Researcher: The target is a DUF1659 domain-containing protein from Schleiferilactobacillus: MNKVWLSSSIAFTLENESYKDGELTRRFQNIAEDATPEDIQAVGNALKALHAGDVIADTILTTQSHIG

The starting binder is an antibody Fv: VH: EVQLVQSGAEVKKPGESLKISCKGSGYDFTYSSIGWVRQMPGKGLEWMGIIYMLDLDTRYSPSFQGQVTISADKSITTAYLQWSSLKASDTAMYYCARGTPGIRSALEHWGQGTLVTVSS VL: DIVMTQTPLSSPVTLGQPASISCRSSQSLLRTDGSTLLYWLQQRPGQPPRLLIYEVSKRFSGVPDRFSGSGAGTDFTLKISRVEAEDVGVYYCMQRNKGRYTFGGGTKVEIK

Backbone model:
Amino acid sequence: MNKVWLSSSIAFTLENESYKDGELTRRFQNIAEDATPEDIQAVGNALKALHAGDVIADTILTTQSHIG
Amino acid sequence: EVQLVQSGAEVKKPGESLKISCKGSGYDFTYSSIGWVRQMPGKGLEWMGIIYMLDLDTRYSPSFQGQVTISADKSITTAYLQWSSLKASDTAMYYCARGTPGIRSALEHWGQGTLVTVSS
Amino acid sequence: DIVMTQTPLSSPVTLGQPASISCRSSQSLLRTDGSTLLYWLQQRPGQPPRLLIYEVSKRFSGVPDRFSGSGAGTDFTLKISRVEAEDVGVYYCMQRNKGRYTFGGGTKVEIK
């Protein structure tokens, strides 16, 4: 029985008083299978830099695999 | 299972410093946050502030801004609450708590509490 | 910050009878997506708080169905349909806004 990676995606929840309801979710598809926590943190830090006062309140990595 | 285990009770005098801890386990500490809640003797719950582990960013309730320091050490999955100079009015039970995203950041997980007593 | 006001401060209840706890916020908790981040916590004597209800009316896993939440806007209610001895404790409403929580002052439920 084999587990075969199909896809990964990430979602960052950004908090800022300027957003509607104080938060905004940014999603990214087609994330590499071997993306590291350090890679994900680097993306999060870049997103923070684009909008002053953002905090990364949550990060979700979703992975799909085929079981054969 | 998710657990938040806090450091033990403290008996201190006014003017002393103190750092209490909250160690998390059973979940990915890197993508989480830890909040701190004060409960003064016989009183209700008060939100103090939060640390977001990914970038160690902190946010404080206005009442506690400049009064305490929240920090963390990701390598040992531990958050901290710290006073540089304790006052008698800091006598309270202190809880750490974690919001769970799947239930809209409801505070599902709580530490057992750390009793801090500050008296002359 | 949003102020949460609970009534009553104390609710002595005969075992097996209902209890009702009110919570009022200083401003509407209705979000633009139609949701409301209003929670209820139970603190039994000598214990840390535990989650009972999230999003106004949703029972957390393992919470008995005698607990129910309702309300909208600024007015919210927690009901215990038949109070049991294990329900003794202090109940808090709580809201979350822009990453910060605020709590009601608490309602002590006790058996008379």

Where is the site?

Modeller: It spans target strand residues, including Glu15, Glu23 and Val55 to Leu61, a loop around Asp21, and helical positions from Pro37 to Lys48. Numbering is sequential along each chain, not by an antibody scheme. All structures and binding changes are computed, without confirmation by measurement. The starting Fv, which has no reliable pose, is our first template, meaning the best design so far.

Researcher: Is the heavy Asp55Glu variant a tighter or looser binder than the template?

Modeller: Neither; predicted affinity is about the same, so the template stays. This CDR-H2 replacement keeps the charge and adds one methylene, and neither version settles on the target.

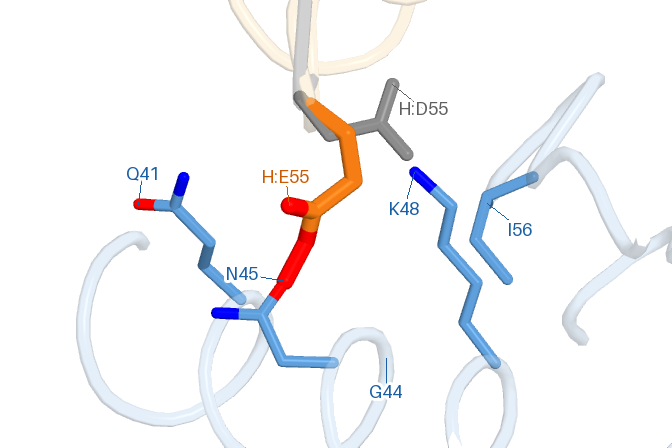
Heavy Asp55Glu, with the old side chain gray, the new one orange, and target residues including Gln41 and Lys48 blue. The close-ups each come from a single predicted structure, whose polar contacts are dashed; some don't hold up in repeat predictions, and the text doesn't count them.

Researcher: How would light Arg96Lys change engagement with the target?

Modeller: Predicted engagement is essentially unchanged. Lysine keeps the positive charge in CDR-L3 with fewer hydrogen-bond donors, but the pose remains uncertain. Arginine stays.

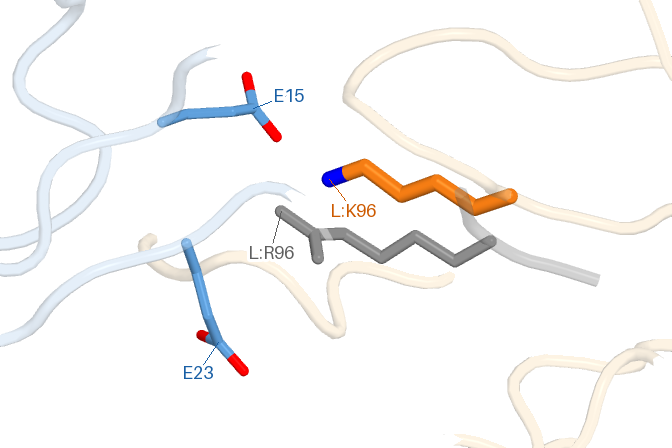
Light Arg96Lys with target Glu15 and Glu23.

Researcher: Is light Arg96Tyr likely to hurt the interaction?

Modeller: No, it is predicted to stay about the same, and arginine again remains. Without a dependable pose, tolerance of a neutral aromatic ring says little about what this position needs in a formed interface.

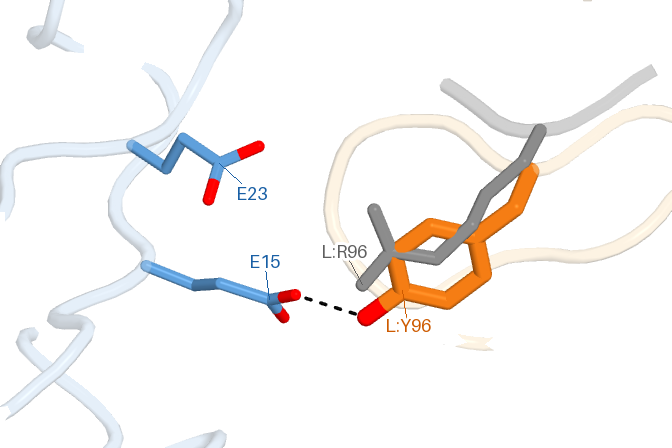
Light Arg96Tyr with target Glu15 and Glu23.

Researcher: Does heavy Pro101Asn reduce affinity?

Modeller: No, computed affinity holds roughly level. A flexible, polar residue replaces the rigid proline in CDR-H3 and only grazes target Asp58. It is not adopted.

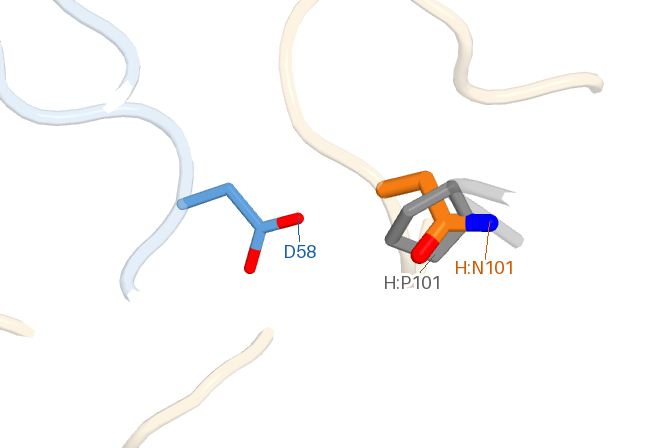
Heavy Pro101Asn with target Asp58.

Researcher: With light Lys98Arg, would the complex be more or less stable?

Modeller: About equally stable, by prediction. One long, positive side chain replaces another in CDR-L3, the pose is still unresolved, and the template stands.

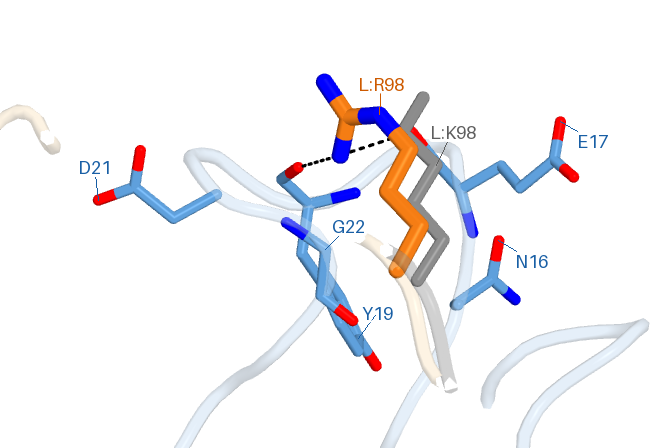
Light Lys98Arg with target residues including Glu17, Asp21 and Gly22.

Researcher: Following heavy Leu54Asp/Asp57Ser and light Thr32Ile, how does binding compare?

Modeller: It is predicted to be worse than the template's. CDR-H2 loses a hydrophobic side chain and has an acid relocated, while CDR-L1 loses a hydroxyl. There are no trustworthy contacts, and this round cannot separate the three effects.

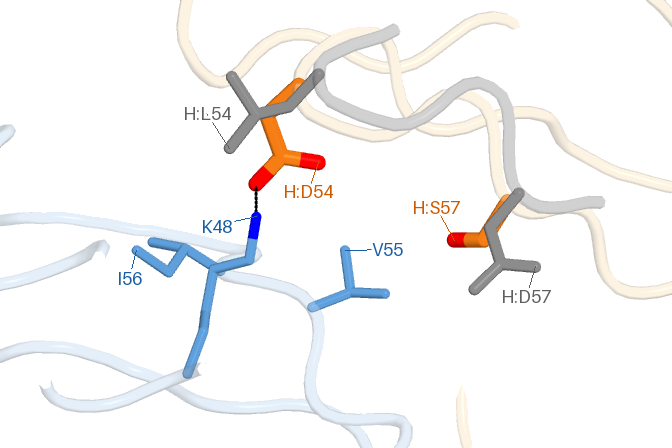
Heavy Leu54Asp/Asp57Ser with target Lys48, Val55 and Ile56, the old binder laid onto the new pose.

Researcher: Is heavy Tyr31Phe/Tyr52Arg/Arg59Asn tighter or looser?

Modeller: Looser, in the prediction. CDR-H1 loses a hydroxyl, while CDR-H2 gives up an aromatic ring and has a positive charge moved. With no settled pose, the responsible change is unclear.

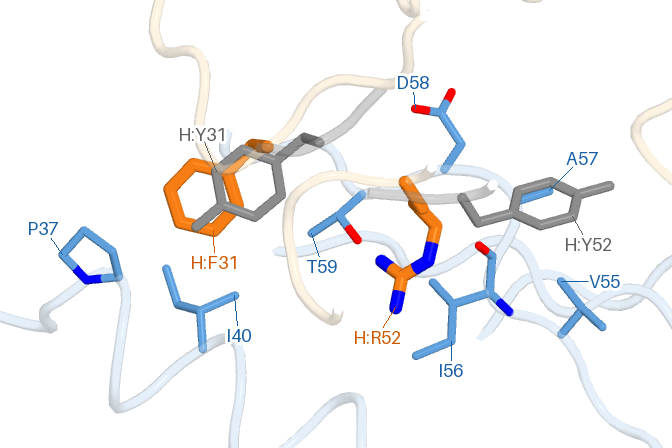
Heavy Tyr31Phe/Tyr52Arg with target Pro37, Ile40 and Val55 to Thr59.

Researcher: What does light Thr32Arg do to engagement?

Modeller: It weakens predicted engagement. A long, charged side chain may fit this CDR-L1 position less well than a small hydroxyl-bearing one, though no reliable contacts support that inference.

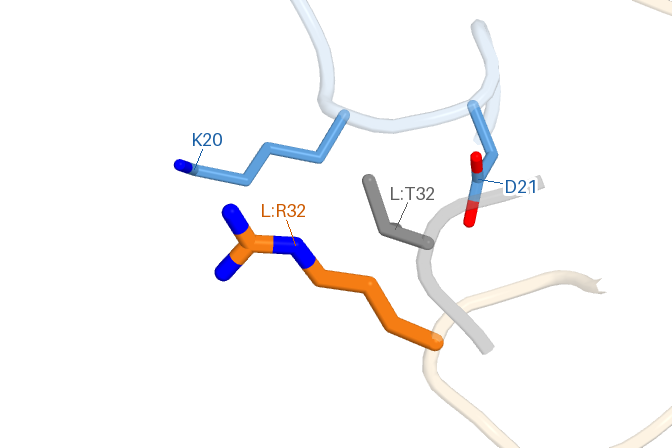
Light Thr32Arg with target Lys20 and Asp21.

Researcher: Would light Arg31Ser hurt the interaction?

Modeller: Yes, it is expected to. The pose is uncertain, but since adding arginine next door is also unfavorable, the placement of charge in CDR-L1 may matter more than its total.

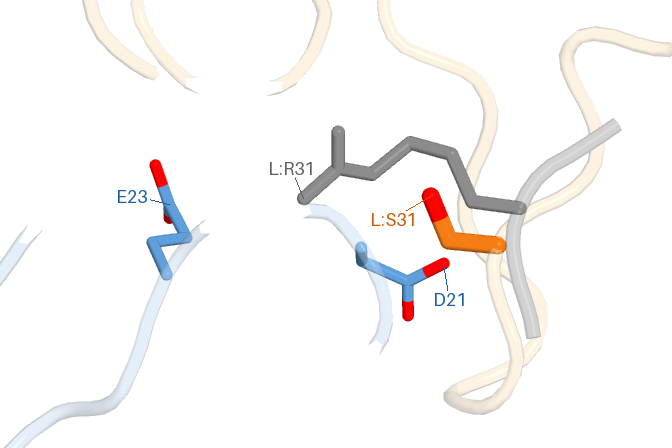
Light Arg31Ser with target Asp21 and Glu23.

Researcher: Does heavy Leu54Asp alone reduce affinity?

Modeller: Yes, predicted affinity falls, so it may have contributed to the earlier triple's decline. Burying a carboxylate costs more than burying leucine, a plausible reason that these unsettled poses cannot confirm. The starting Fv remains the template.

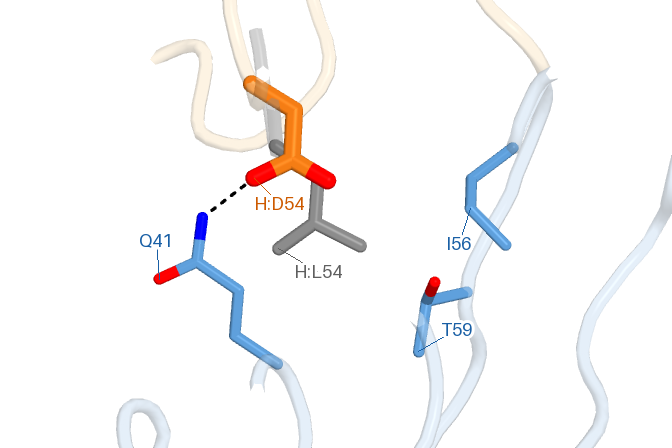
Heavy Leu54Asp with target Gln41, Ile56 and Thr59.

Researcher: Would heavy Gly102Glu make the complex more or less stable?

Modeller: More stable, as modelled, and it becomes the template. The Fv now has a defined pose, yet the glutamate makes no lasting target contact, so contacts do not explain the gain. Replacing flexible glycine may restrict CDR-H3 to a useful shape.

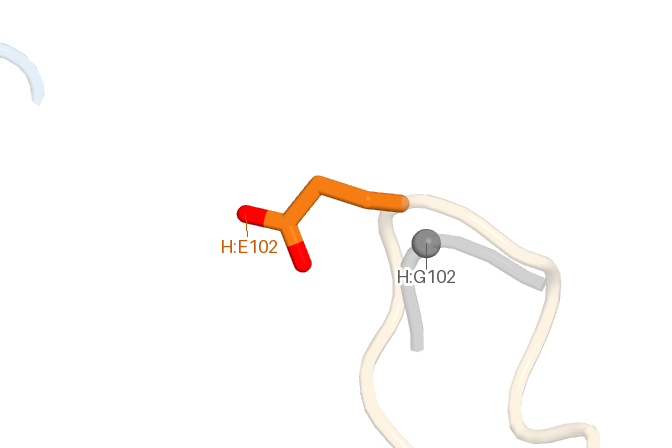
Heavy Gly102Glu, with no target residue close enough to draw.

Researcher: How does the binder compare after heavy Tyr52Pro/Leu54Ile and light Arg96Asn?

Modeller: It is predicted to bind far worse. In the template, heavy Tyr52 hydrogen-bonds to target Glu15 and lies against Val55, Ile56 and Ala57. Heavy Leu54 touches target Gln41 and Ile56, and light Arg96 forms salt bridges with target Glu15 and Glu23. The variant has no dependable pose. Proline cannot supply tyrosine's ring and hydroxyl, nor asparagine the charge, but no single replacement can be blamed.

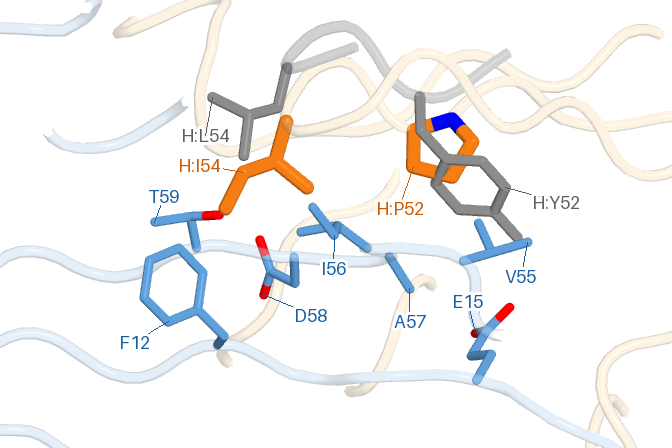
Heavy Tyr52Pro/Leu54Ile with target Phe12, Glu15 and Val55 to Thr59, the variant laid onto the earlier pose.

Researcher: Is heavy Asp55Gly tighter or looser than the template?

Modeller: Tighter, by prediction, and it is carried forward. A salt bridge to target Lys48 disappears, as do two light-chain hydrogen bonds to target Asp21. Meanwhile heavy Ser33 gains a hydrogen bond to target Asp58, and heavy Tyr52 settles against target Glu15. Since glutamate here makes little difference in the starting Fv, glycine's backbone freedom may be what helps CDR-H2 fit.

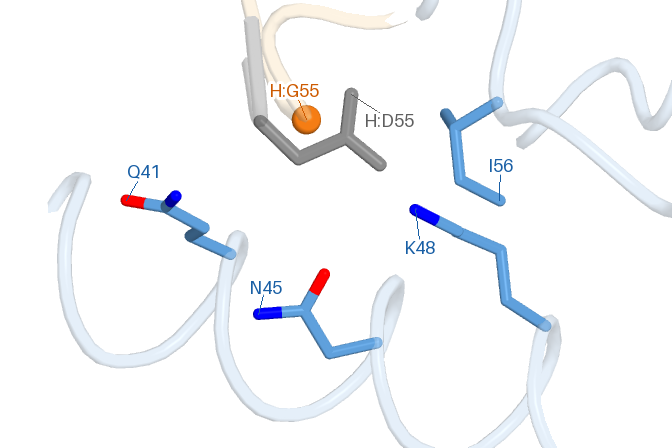
Heavy Asp55Gly with target Gln41, Asn45, Lys48 and Ile56.

Researcher: How would heavy Tyr31Asp change engagement?

Modeller: It weakens modelled engagement. This CDR-H1 tyrosine rests on target Ile40 and Thr59 and shares a backbone hydrogen bond with the latter. Aspartate keeps no steady contact, probably being too short and polar for that surface. New polar contacts elsewhere apparently do not compensate.

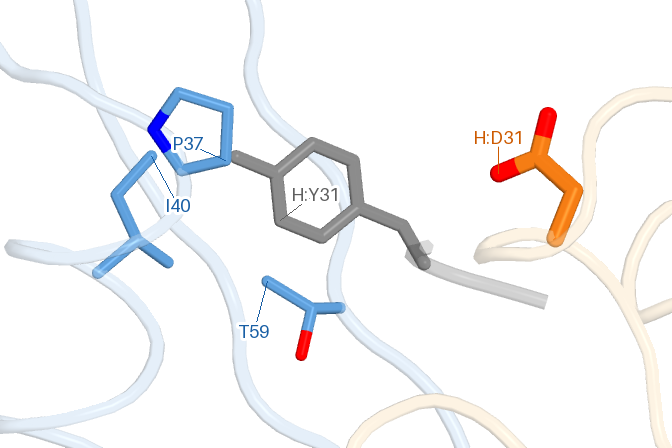
Heavy Tyr31Asp with target Pro37, Ile40 and Thr59.

Researcher: Does light Arg31His lower affinity?

Modeller: Yes, the predicted drop is large. Histidine still touches target Asp21 but loses arginine's salt bridge to target Glu23, which pairs with heavy Arg104 instead. Together with the serine result, this suggests the position needs both reach and positive charge.

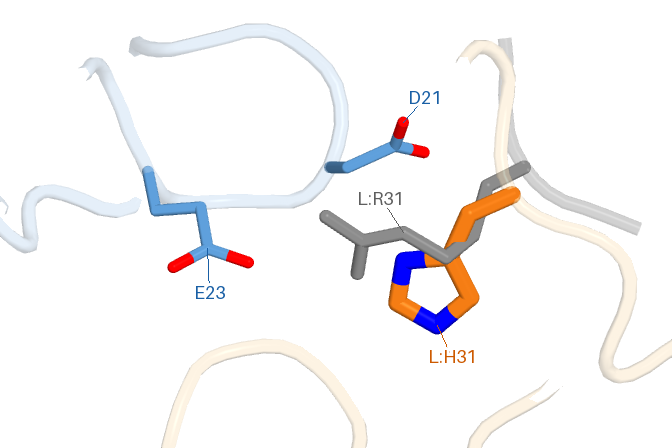
Light Arg31His with target Asp21 and Glu23.

Researcher: With heavy Ser33Thr, is the complex more or less stable?

Modeller: Less stable, as computed. The CDR-H1 hydrogen bond to target Asp58 goes, heavy Tyr31 loses its packing against target Ile40 and Thr59, and heavy Tyr52 leaves target Ile56. Threonine keeps the hydroxyl, so its extra methyl may disturb the neighboring tyrosines. Serine stays.

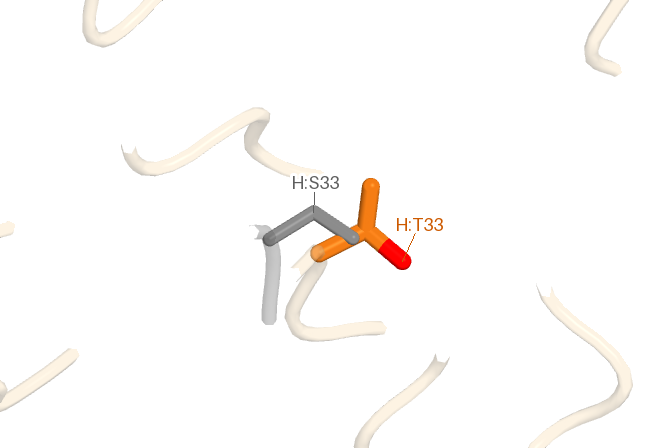
Heavy Ser33Thr, the old binder laid onto the new pose, with no target residue close enough to draw.

Researcher: Following heavy Glu108Asp and light Thr32Ser/Arg100Leu, how does binding compare?

Modeller: It is predicted to be far better, and all three enter the template. Light Ser32 keeps threonine's hydrogen bonds to target Asp21 but leans on target Lys20 instead of Asp21. Light Leu100, in CDR-L3, gives up arginine's salt bridge to target Glu17 and has no lasting target contact. Neither acid at heavy 108, in CDR-H3, has one either.

Elsewhere, heavy Thr30, Asp57 and Pro101 gain packing against target Pro37, Ile56 and Thr59 respectively, while heavy Ser33 loses its bond to target Asp58 and light Arg96 its bridge to target Glu23. The Fv may sit more snugly overall, but the credit belongs to the set.

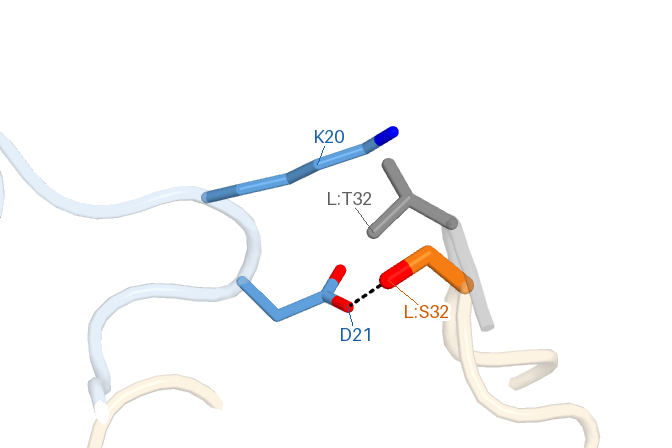
Light Thr32Ser with target Lys20 and Asp21.

Researcher: Is heavy Asp57Asn a tighter or looser binder?

Modeller: Far looser, in the prediction. This CDR-H2 aspartate pairs with target Lys48 and touches Val55 and Ile56. Asparagine still meets target Val55 and hydrogen-bonds to the Ile56 backbone, but the salt bridge is gone, and heavy Tyr52 loses its packing with target Glu15, Val55 and Ile56. The two side chains are similar in size, so the charge probably anchors the loop.

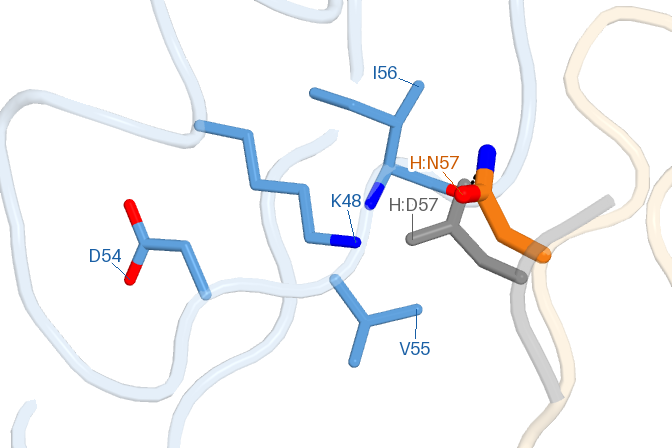
Heavy Asp57Asn with target Lys48, Asp54, Val55 and Ile56.

Researcher: Which design is best overall?

Modeller: The one carrying heavy Asp55Gly/Gly102Glu/Glu108Asp and light Thr32Ser/Arg100Leu. It has a confidently modelled interface and is predicted to bind far better than the start.

Its sequence is: VH: EVQLVQSGAEVKKPGESLKISCKGSGYDFTYSSIGWVRQMPGKGLEWMGIIYMLGLDTRYSPSFQGQVTISADKSITTAYLQWSSLKASDTAMYYCARGTPEIRSALDHWGQGTLVTVSS VL: DIVMTQTPLSSPVTLGQPASISCRSSQSLLRSDGSTLLYWLQQRPGQPPRLLIYEVSKRFSGVPDRFSGSGAGTDFTLKISRVEAEDVGVYYCMQRNKGLYTFGGGTKVEIK

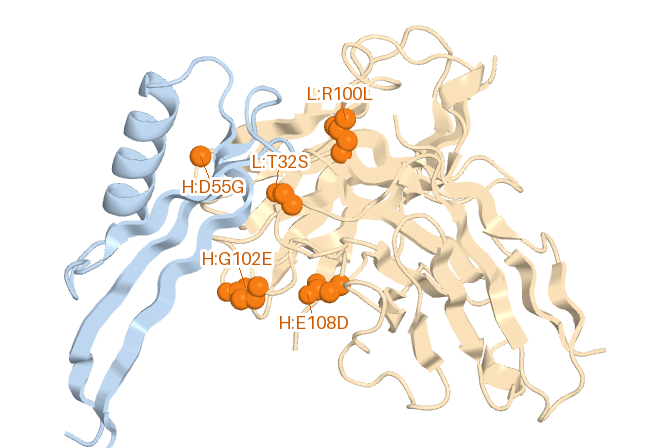
The whole final complex, with the target pale blue, the binder pale orange, and side chains that differ from the start as orange spheres.

Researcher: What does this target want from a binder?

Modeller: The predictions favor aromatic and hydrophobic side chains over the target's strand and helix: heavy Tyr52 on Val55 to Ala57, heavy Tyr31 on Ile40, Thr59 and Leu61, and heavy Leu54 on Gln41 and Thr59.

Around these they favor well-placed charges, most clearly heavy Asp57 facing target Lys48 and light Arg31 facing target Glu23. Heavy Arg59 also pairs with target Glu15, and light Arg96 with target Glu15 and Asp58, though neither is shown to be essential. Small residues suit heavy 33, heavy 55 and light 32, and glutamate at heavy 102 helps without a steady contact.

They disfavor aspartate at heavy 31 or 54, neutralizing heavy Asp57, shortening light Arg31, and added bulk at heavy 33 or light 32. Not every salt bridge needs preserving, since those from heavy 55 and light 100 both disappear in designs predicted to bind better.